User: A tryptophan sits in a loop at one end of this site on a Methylovulum N-acetyltransferase. How does my 76-residue minibinder meet it?

Target: MQAITLRPETAADELLLRQIYAASRNEELASVPWTDAQKSAFLAMQFDLQRSHYRQHYPNADFLIVSQADKPIGRYYLHRGETDLLLIDIALLPPYRRQGIGSLLLYNLLAEAEEFNKPVQLHVEQFNPAQHLYLKLGFSVIEDKGVHRLMQWRPQASNP

Starting binder: MFREFARLIYEFQSGDLTLEDLQELAKETDDPRIKELLEFLISLQELMNKNHDPKVSKFVNSFLDEILYEFDFFAR

The predicted pose of the binder on its target:
């Protein structure tokens, strides 16, 4: 696997970030009887709303671009709180999925969480296949609201 | 603040707000976050008005439920 690196996002990443967002919603929109132009308008509106919301609620979060061999391939949004870590979002463009990149990022996150003795939380949609990976890594469901689940991983030292 | 967000989304889903109501509310609010939500709902209603297929309203309502959940989490 070529080197995986993280860097802060910049304005130059706008097109990539919109592509990542569109890819994350693509299957859901496939059955909606809108034209491609209408789907694109919806995705643009929702991307703008989500970005504004994240920046307003977590202005000090790390909004990072994932790169492989200096090629931008995804986003990785992490809020490092005083008592916990929140994985706001992790998303890769489709060609880069299922190659161990997501697992590498998560292992590094959990290693950081272990070092600082902090739990890690994330939200996942009920049918998102990433849930299987989170369970294997030791996350458990701590809140189930049907369509969405809040999952948490705890460092072993804080749970003797 | 989250309660006002939730109320607006609920009223939109139940059909209690016309496009004109949404536009008037957007002009009257001084809160930029509420204004942004209202402008989003205005644009969403305009898209829904172009296609009355039940699949559209079903998708929109499911999507709005997701926003309510996400905003509730960030309000904690």
């Amino acid at each position: 696997m070529q080197a995986i690196t993280l860097r802060p996002e910049t304005a130059a990443d706008e097109l990539l970030l919109r592509q990542i967002y569109a890819a994350s919603r693509n299957e859901e929109l496939a059955s909606v009887p809108w034209t491609d132009a209408q789907k694109s308008a919806f995705l643009a509106m929702q991307f703008d709303l989500q970005r504004s919301h994240y920046r307003q609620h977590y202005p000090n979060a790390d909004f990072l671009i994932v790169s492989q061999a200096d090629k931008p391939i995804g986003r990785y949004y992490l809020h490092r709180g005083e008592t916990d870590l929140l994985l706001i979002d992790i998303a890769l463009l489709p060609p880069y999925r299922r190659q161990g990149i997501g697992s590498l990022l998560l292992y590094n996150l959990l290693a950081e969480a272990e070092e600082f003795n902090k739990p890690v939380q994330l939200h996942v949609e009920q049918f998102n296949p990433a849930q299987h990976l989170y369970l294997k890594l030791g996350f458990s469901v701590i809140e189930d609201k049907g369509v969405h689940r809040l999952m948490q991983w705890r460092p072993q030292a804080s749970n003797p | 603040m989250f309660r006002e967000f939730a109320r607006l989304i609920y009223e939109f889903q139940s059909g209690d707000l016309t496009l004109e109501d949404l536009q008037e509310l957007a002009k009257e609010t001084d809160d930029p976050r509420i204004k942004e939500l209202l402008e989003f709902l205005i644009s969403l209603q305009e898209l829904m008005n172009k296609n009355h297929d039940p699949k559209v309203s079903k998708f929109v309502n499911s999507f709005l439920d997701e926003i309510l959940y996400e905003f509730d989490f960030f309000a904690r």

Model: Every structure and outcome here is a model's prediction, not an experimental finding. That tryptophan, target Trp34, touches binder Leu47 in helix 3 and Val56, Phe59 and Val60 in helix 4. Further along helix 4, aromatic side chains meet the target's histidines and tyrosines.

User: Take that as the working design. Does it bind more tightly with arginine in place of Glu36, tyrosine in place of Asp53 and tyrosine in place of Phe71?

Model: No; predicted binding is far weaker. Originally these residues touch target Leu49 and Ser52, Pro33, and His53, respectively. The variant cannot be placed reliably, so its contacts offer no explanation.

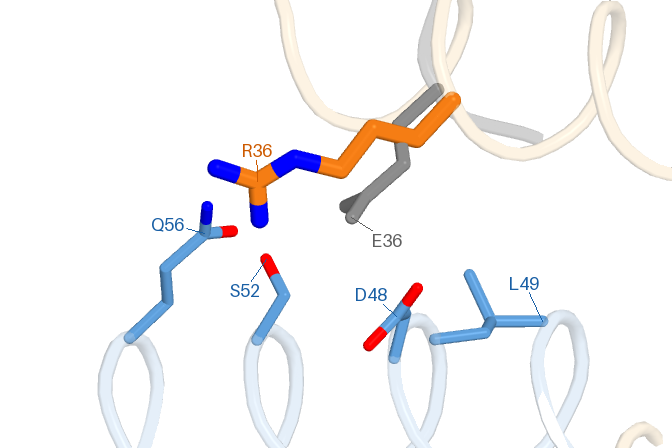
Arginine (orange) in place of Glu36 (gray), overlaid on the earlier pose, with target Leu49 and Ser52 (blue). Each close-up shows one of several predicted models, with close polar atoms joined by dashes; the text follows the consensus of the predictions, so the two can differ.

User: With serine in place of Val56 and arginine in place of Ser62, would binding get stronger?

Model: No, it is predicted to weaken greatly. Val56 lies against target Pro33 and Trp34; serine hydrogen-bonds to Trp34 but leaves Pro33, while the arginine only grazes target Glu28. Lost nonpolar cover on the loop may be the cost.

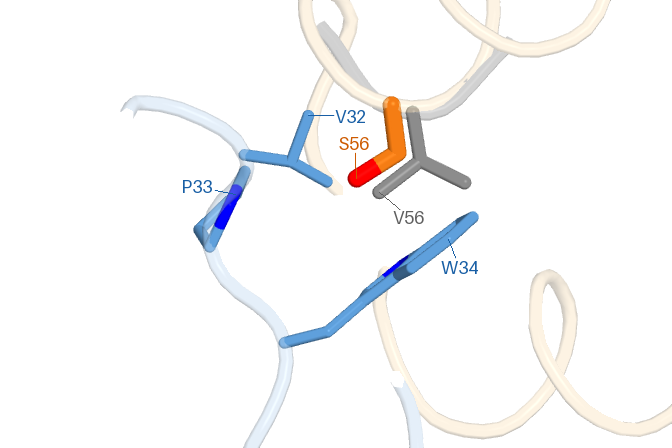
Serine in place of Val56, beside target Pro33 and Trp34.

User: Tell me plainly whether tyrosine in place of Arg33, with glutamine in place of Tyr69, helps or harms.

Model: Neither, really, in the prediction, so the working design stays. Position 33 trades target Gln56 for Ser52 and His53. The glutamine gives up target His123 but hydrogen-bonds to the backbone of Lys145, Val147 and His148. Gains may offset losses.

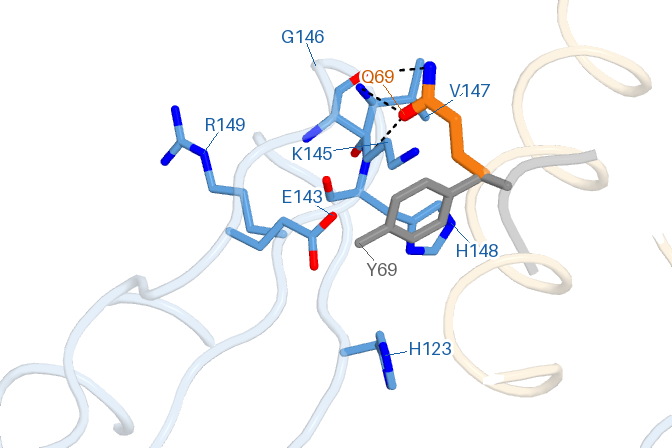
Glutamine in place of Tyr69, with target His123, Lys145 and His148.

User: Is binding impaired by arginine in place of Ser62, asparagine in place of Asp65 and leucine in place of Ile67?

Model: Not at all; predicted binding is enhanced, and all three helix 4 edits enter the working design. Unlike the serine, Arg62 reaches the target, forming a salt bridge with Glu28. Leu67 settles against target Leu49, which isoleucine only brushes, while position 65 stays out of steady contact. Charge pairing or better nonpolar fit could explain the gain.

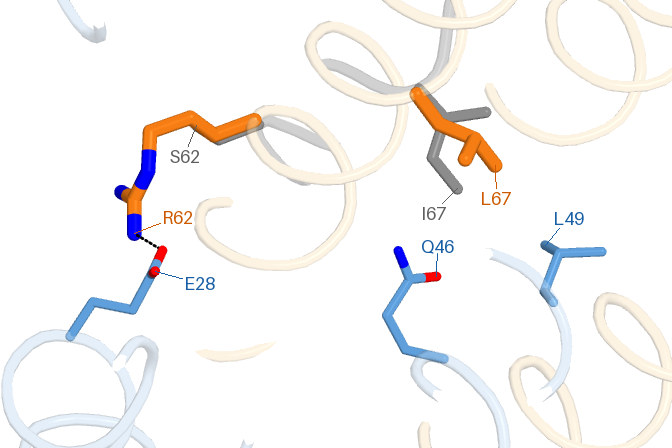
Leucine in place of Ile67 and arginine in place of Ser62, with target Leu49 and Glu28.

User: Is a variant with asparagine in place of Phe40 and glutamate in place of Phe73 predicted to bind more strongly?

Model: No, it appears to bind far more weakly. Asn40 keeps target Met45 and Leu49 and hydrogen-bonds to Gln46. Glu73 hydrogen-bonds to target Tyr58 and His123 but loses Leu86 and Leu150. These polar bonds seem a poor exchange for two rings.

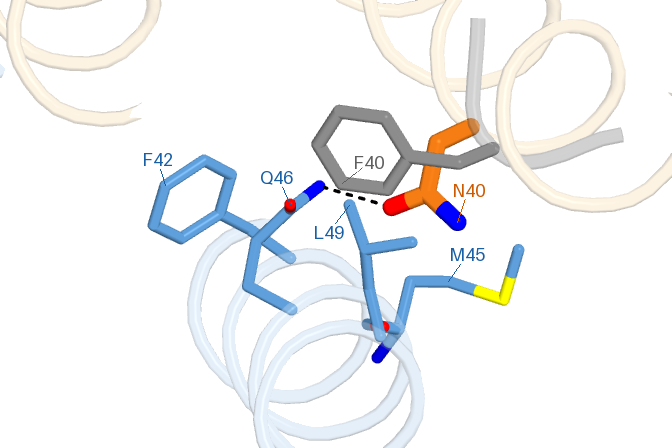
Asparagine in place of Phe40, with target Met45, Gln46 and Leu49.

User: Give a verdict on alanine in place of Phe40 and glycine in place of Ala75: tighter, looser or the same?

Model: Much looser, as modelled. Ala40 cannot reach target Gln46, and binder Ser43 and Leu47 lose target Met45 and Phe42, respectively. The glycine scarcely meets target Lys145 and may also destabilize helix 4.

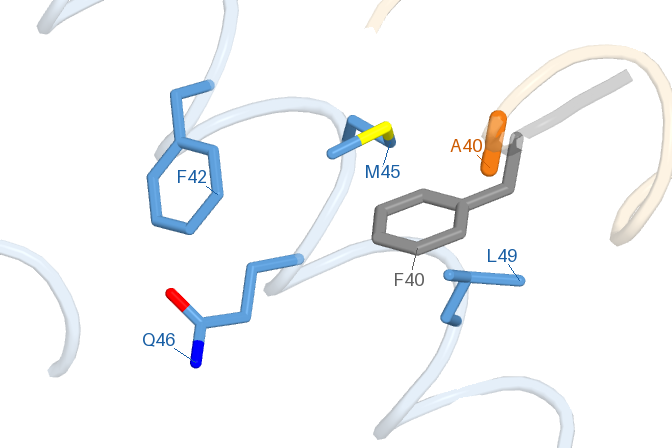
Alanine in place of Phe40, with target Phe42, Met45 and Gln46.

User: Does the binder hold more tightly with methionine in place of Phe59 and tyrosine in place of Phe71?

Model: No; computed binding is weaker. Methionine keeps target Glu28, Leu29, Val32 and Phe42 but misses Trp34, while position 71 still rests on target His53. That suggests the lost contact between aromatic rings matters.

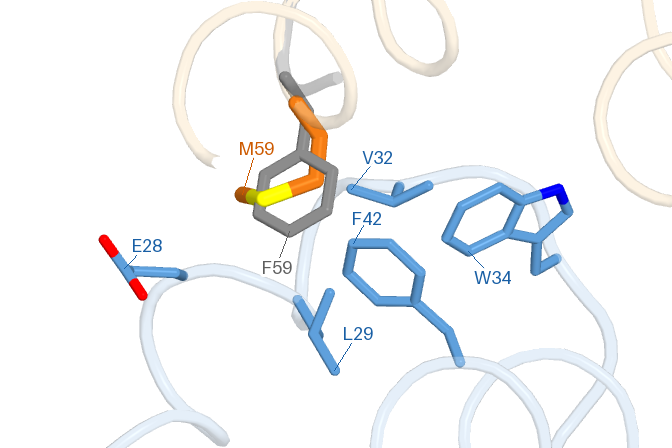
Methionine in place of Phe59, with target Leu29, Trp34 and Phe42.

User: If it carried leucine in place of Phe63 and asparagine in place of Tyr69, would binding strengthen?

Model: No, it is expected to weaken sharply. Leucine retains target Phe42 and Gln46, but the short asparagine keeps only target His148, losing His123 and Lys145. Binder Leu47 also slips off Phe42. Either missing ring could contribute.

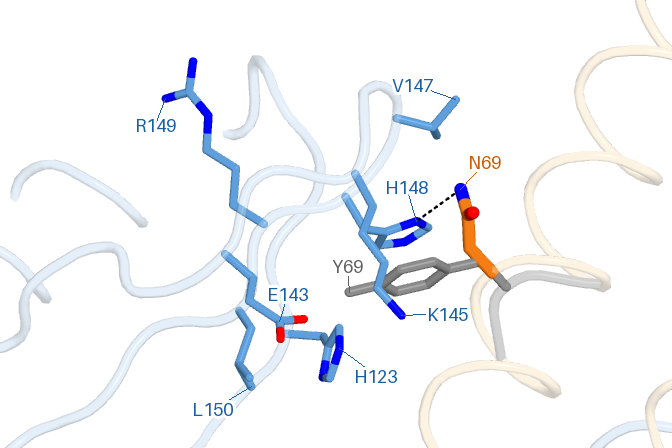
Asparagine in place of Tyr69, with target His123, Lys145 and His148.

User: Does isoleucine in place of Ala6, with histidine in place of Phe40, help or harm?

Model: It harms predicted binding badly. Position 6, in helix 1, has no lasting target contact either way. His40 hydrogen-bonds to target Met45's backbone but leaves Gln46, and binder Phe73 and Phe74 lose target Leu86 and Tyr54. A smaller, more polar ring may fit poorly, though isoleucine could also disturb the fold.

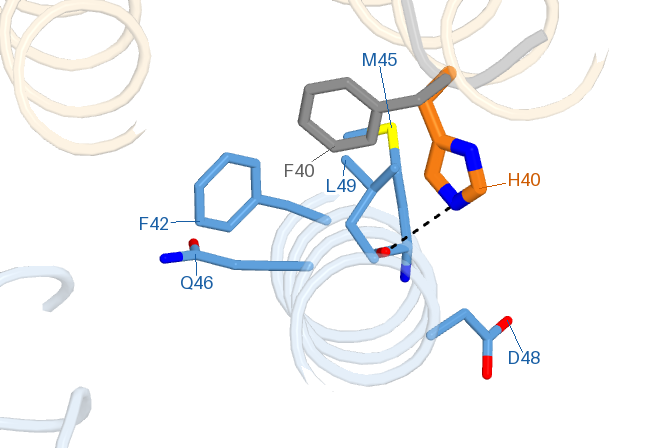
Histidine in place of Phe40, with target Met45, Gln46 and Leu49.

User: Is binding impaired by histidine in place of Leu47 and isoleucine in place of Phe74?

Model: Yes, severely, by prediction. Leu47 normally meets target Trp34, Gln38 and Phe42, and Phe74 nestles among target residues including His53, Tyr54, His57 and Tyr58. Added polarity or a lost ring could spoil these aromatic patches, but the variant's placement is too uncertain to tell.

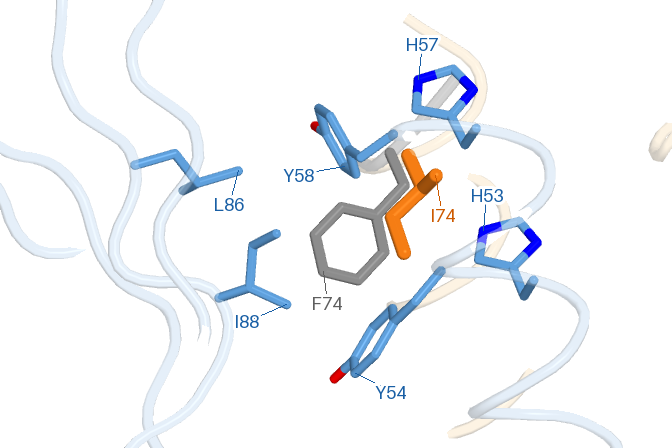
Isoleucine in place of Phe74, with target His53, Tyr54, His57 and Tyr58.

User: Is stronger binding predicted with asparagine in place of Phe40, alanine in place of Lys55 and phenylalanine in place of Tyr69?

Model: No, it appears far weaker, and no dependable structure shows why. Asn40 recurs from an earlier losing round, which casts suspicion on removing the ring from target Met45, Gln46 and Leu49.

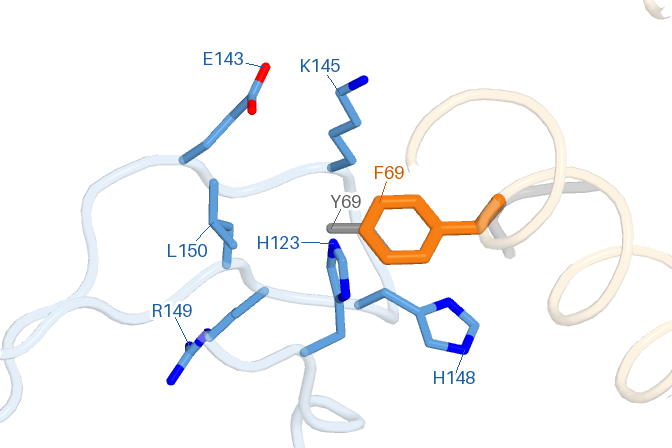
Phenylalanine in place of Tyr69, with target His123, Lys145 and His148.

User: Your verdict on tyrosine in place of Phe40 and alanine in place of Lys55: tighter, looser or the same?

Model: Tighter, as computed, and both join the working design. Tyrosine preserves the ring's contacts with target Met45, Gln46 and Leu49 and adds a hydrogen bond to Gln46. Alanine touches target Pro33 as lysine does. The gain comes although binder Arg62 loses its salt bridge and Phe74 leaves target Tyr54. A ring with a hydroxyl is a plausible cause, but neither edit is tested alone.

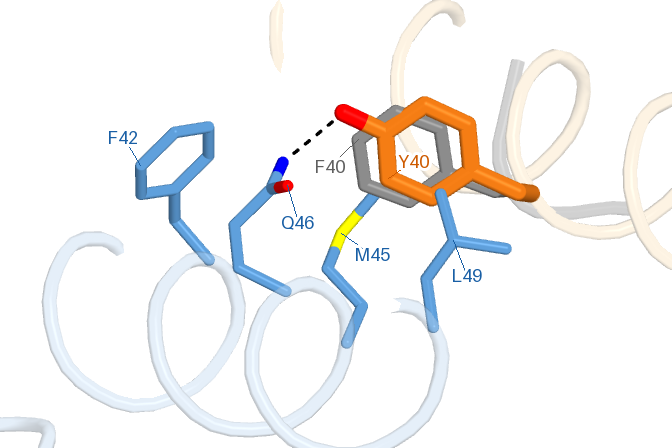
Tyrosine in place of Phe40, with target Met45, Gln46 and Leu49.

User: Does glutamate in place of Arg33, with histidine in place of Asn51, bind more tightly than this working design?

Model: No; modelled binding is weaker. Glu33 keeps target Gln56 and adds a hydrogen bond to His57. His51, in a loop, keeps the bond to target Pro33's backbone and leans on Pro33 and Trp34. Binder Arg62 even regains its salt bridge, so the contacts don't explain the decline.

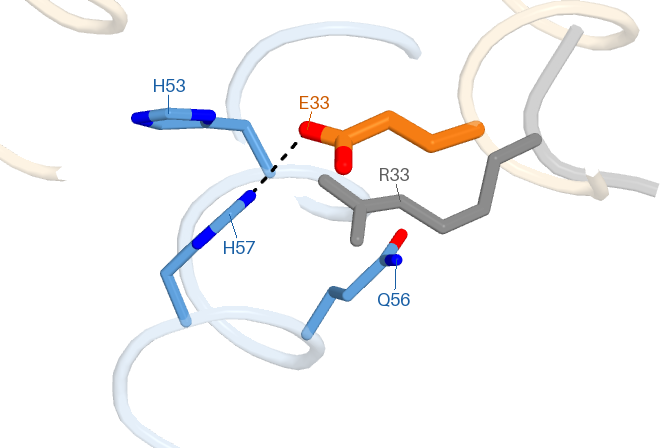
Glutamate in place of Arg33, with target Gln56 and His57.

User: Would binding get stronger with threonine in place of Ser43, histidine in place of Asn51 and alanine in place of Phe59?

Model: No, a large drop is predicted. Threonine keeps target Met45, and histidine behaves as in the previous round. Phe59 spans target Glu28, Leu29, Val32, Trp34 and Phe42, whereas alanine only skims Leu29 and Val32, probably leaving a hydrophobic gap.

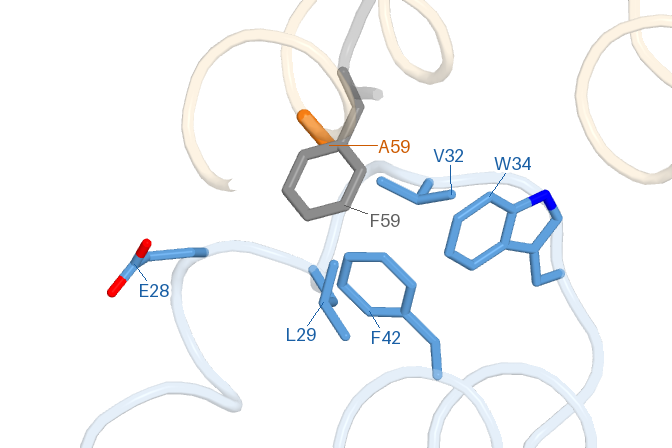
Alanine in place of Phe59, with target Leu29, Val32, Trp34 and Phe42.

User: Plainly, do glutamine in place of Glu36, threonine in place of Glu66 and leucine in place of Asp72 help or harm?

Model: They greatly harm predicted binding. Glutamine keeps target Leu49 and Ser52, but the edits at 66 and 72 remove salt bridges to target Arg25 and Lys145. That seems to outweigh any relief from having one less acid near target Glu28 and Glu125.

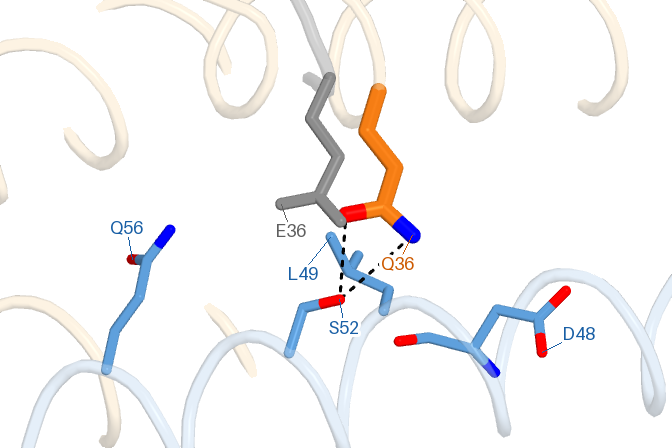
Glutamine in place of Glu36, with target Asp48, Leu49 and Ser52.

User: Is binding impaired by threonine in place of Ser43, glutamine in place of Glu70 and glutamate in place of Phe73?

Model: Yes, heavily, in the model. Contacts at 43 and 70 change little. Glu73 again swaps target Leu86 and Leu150 for hydrogen bonds to Tyr58 and His123, suggesting that a charge suits this partly nonpolar patch poorly.

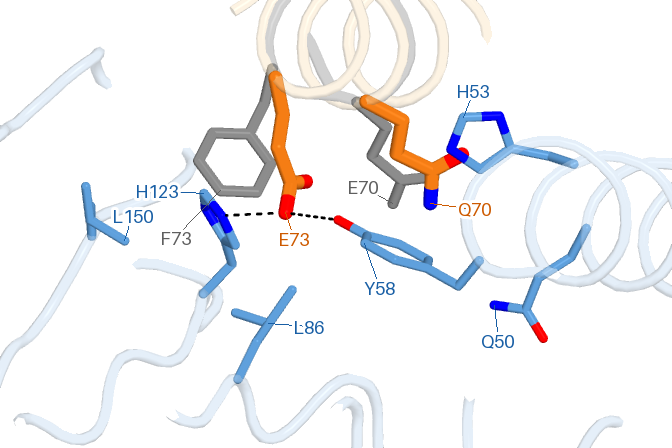
Glutamate in place of Phe73 and glutamine in place of Glu70, with target His53, Tyr58, Leu86 and His123.

User: Which design is best overall?

Model: The one carrying Tyr40, Ala55, Arg62, Asn65 and Leu67. Its interface is confidently modelled, and it is predicted to bind better than the start.

Final binder: MFREFARLIYEFQSGDLTLEDLQELAKETDDPRIKELLEYLISLQELMNKNHDPAVSKFVNRFLNELLYEFDFFAR

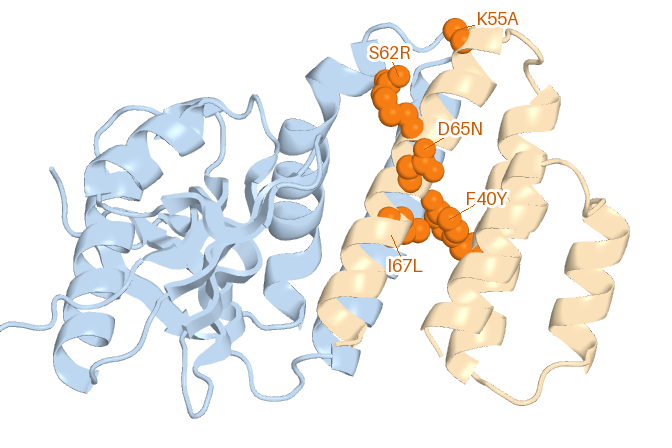
The final complex, with the target pale blue, the binder pale orange and the changed side chains as orange spheres.

User: What does this target want from a binder?

Model: The predictions favor broad nonpolar contact supported by polar bonds, though grouped edits make each position's role an inference. Binder position 40 suits a large ring, best of all tyrosine, against target Met45, Gln46 and Leu49, with binder Leu67 also meeting Leu49. Around target Trp34, they favor nonpolar binder Leu47 and Val56 and aromatic Phe59. Further along helix 4, they favor keeping the rings of Phe63, Phe73 and Phe74, and the acids Glu66 and Asp72 opposite target Arg25 and Lys145. Binder position 69 appears to need the reach of tyrosine or glutamine.

They disfavor small residues or histidine at 40, serine at 56, losing the ring at 59, a charge at 73 and removing both salt-bridging acids. Extra hydrogen bonds seem most useful when the packing around them survives.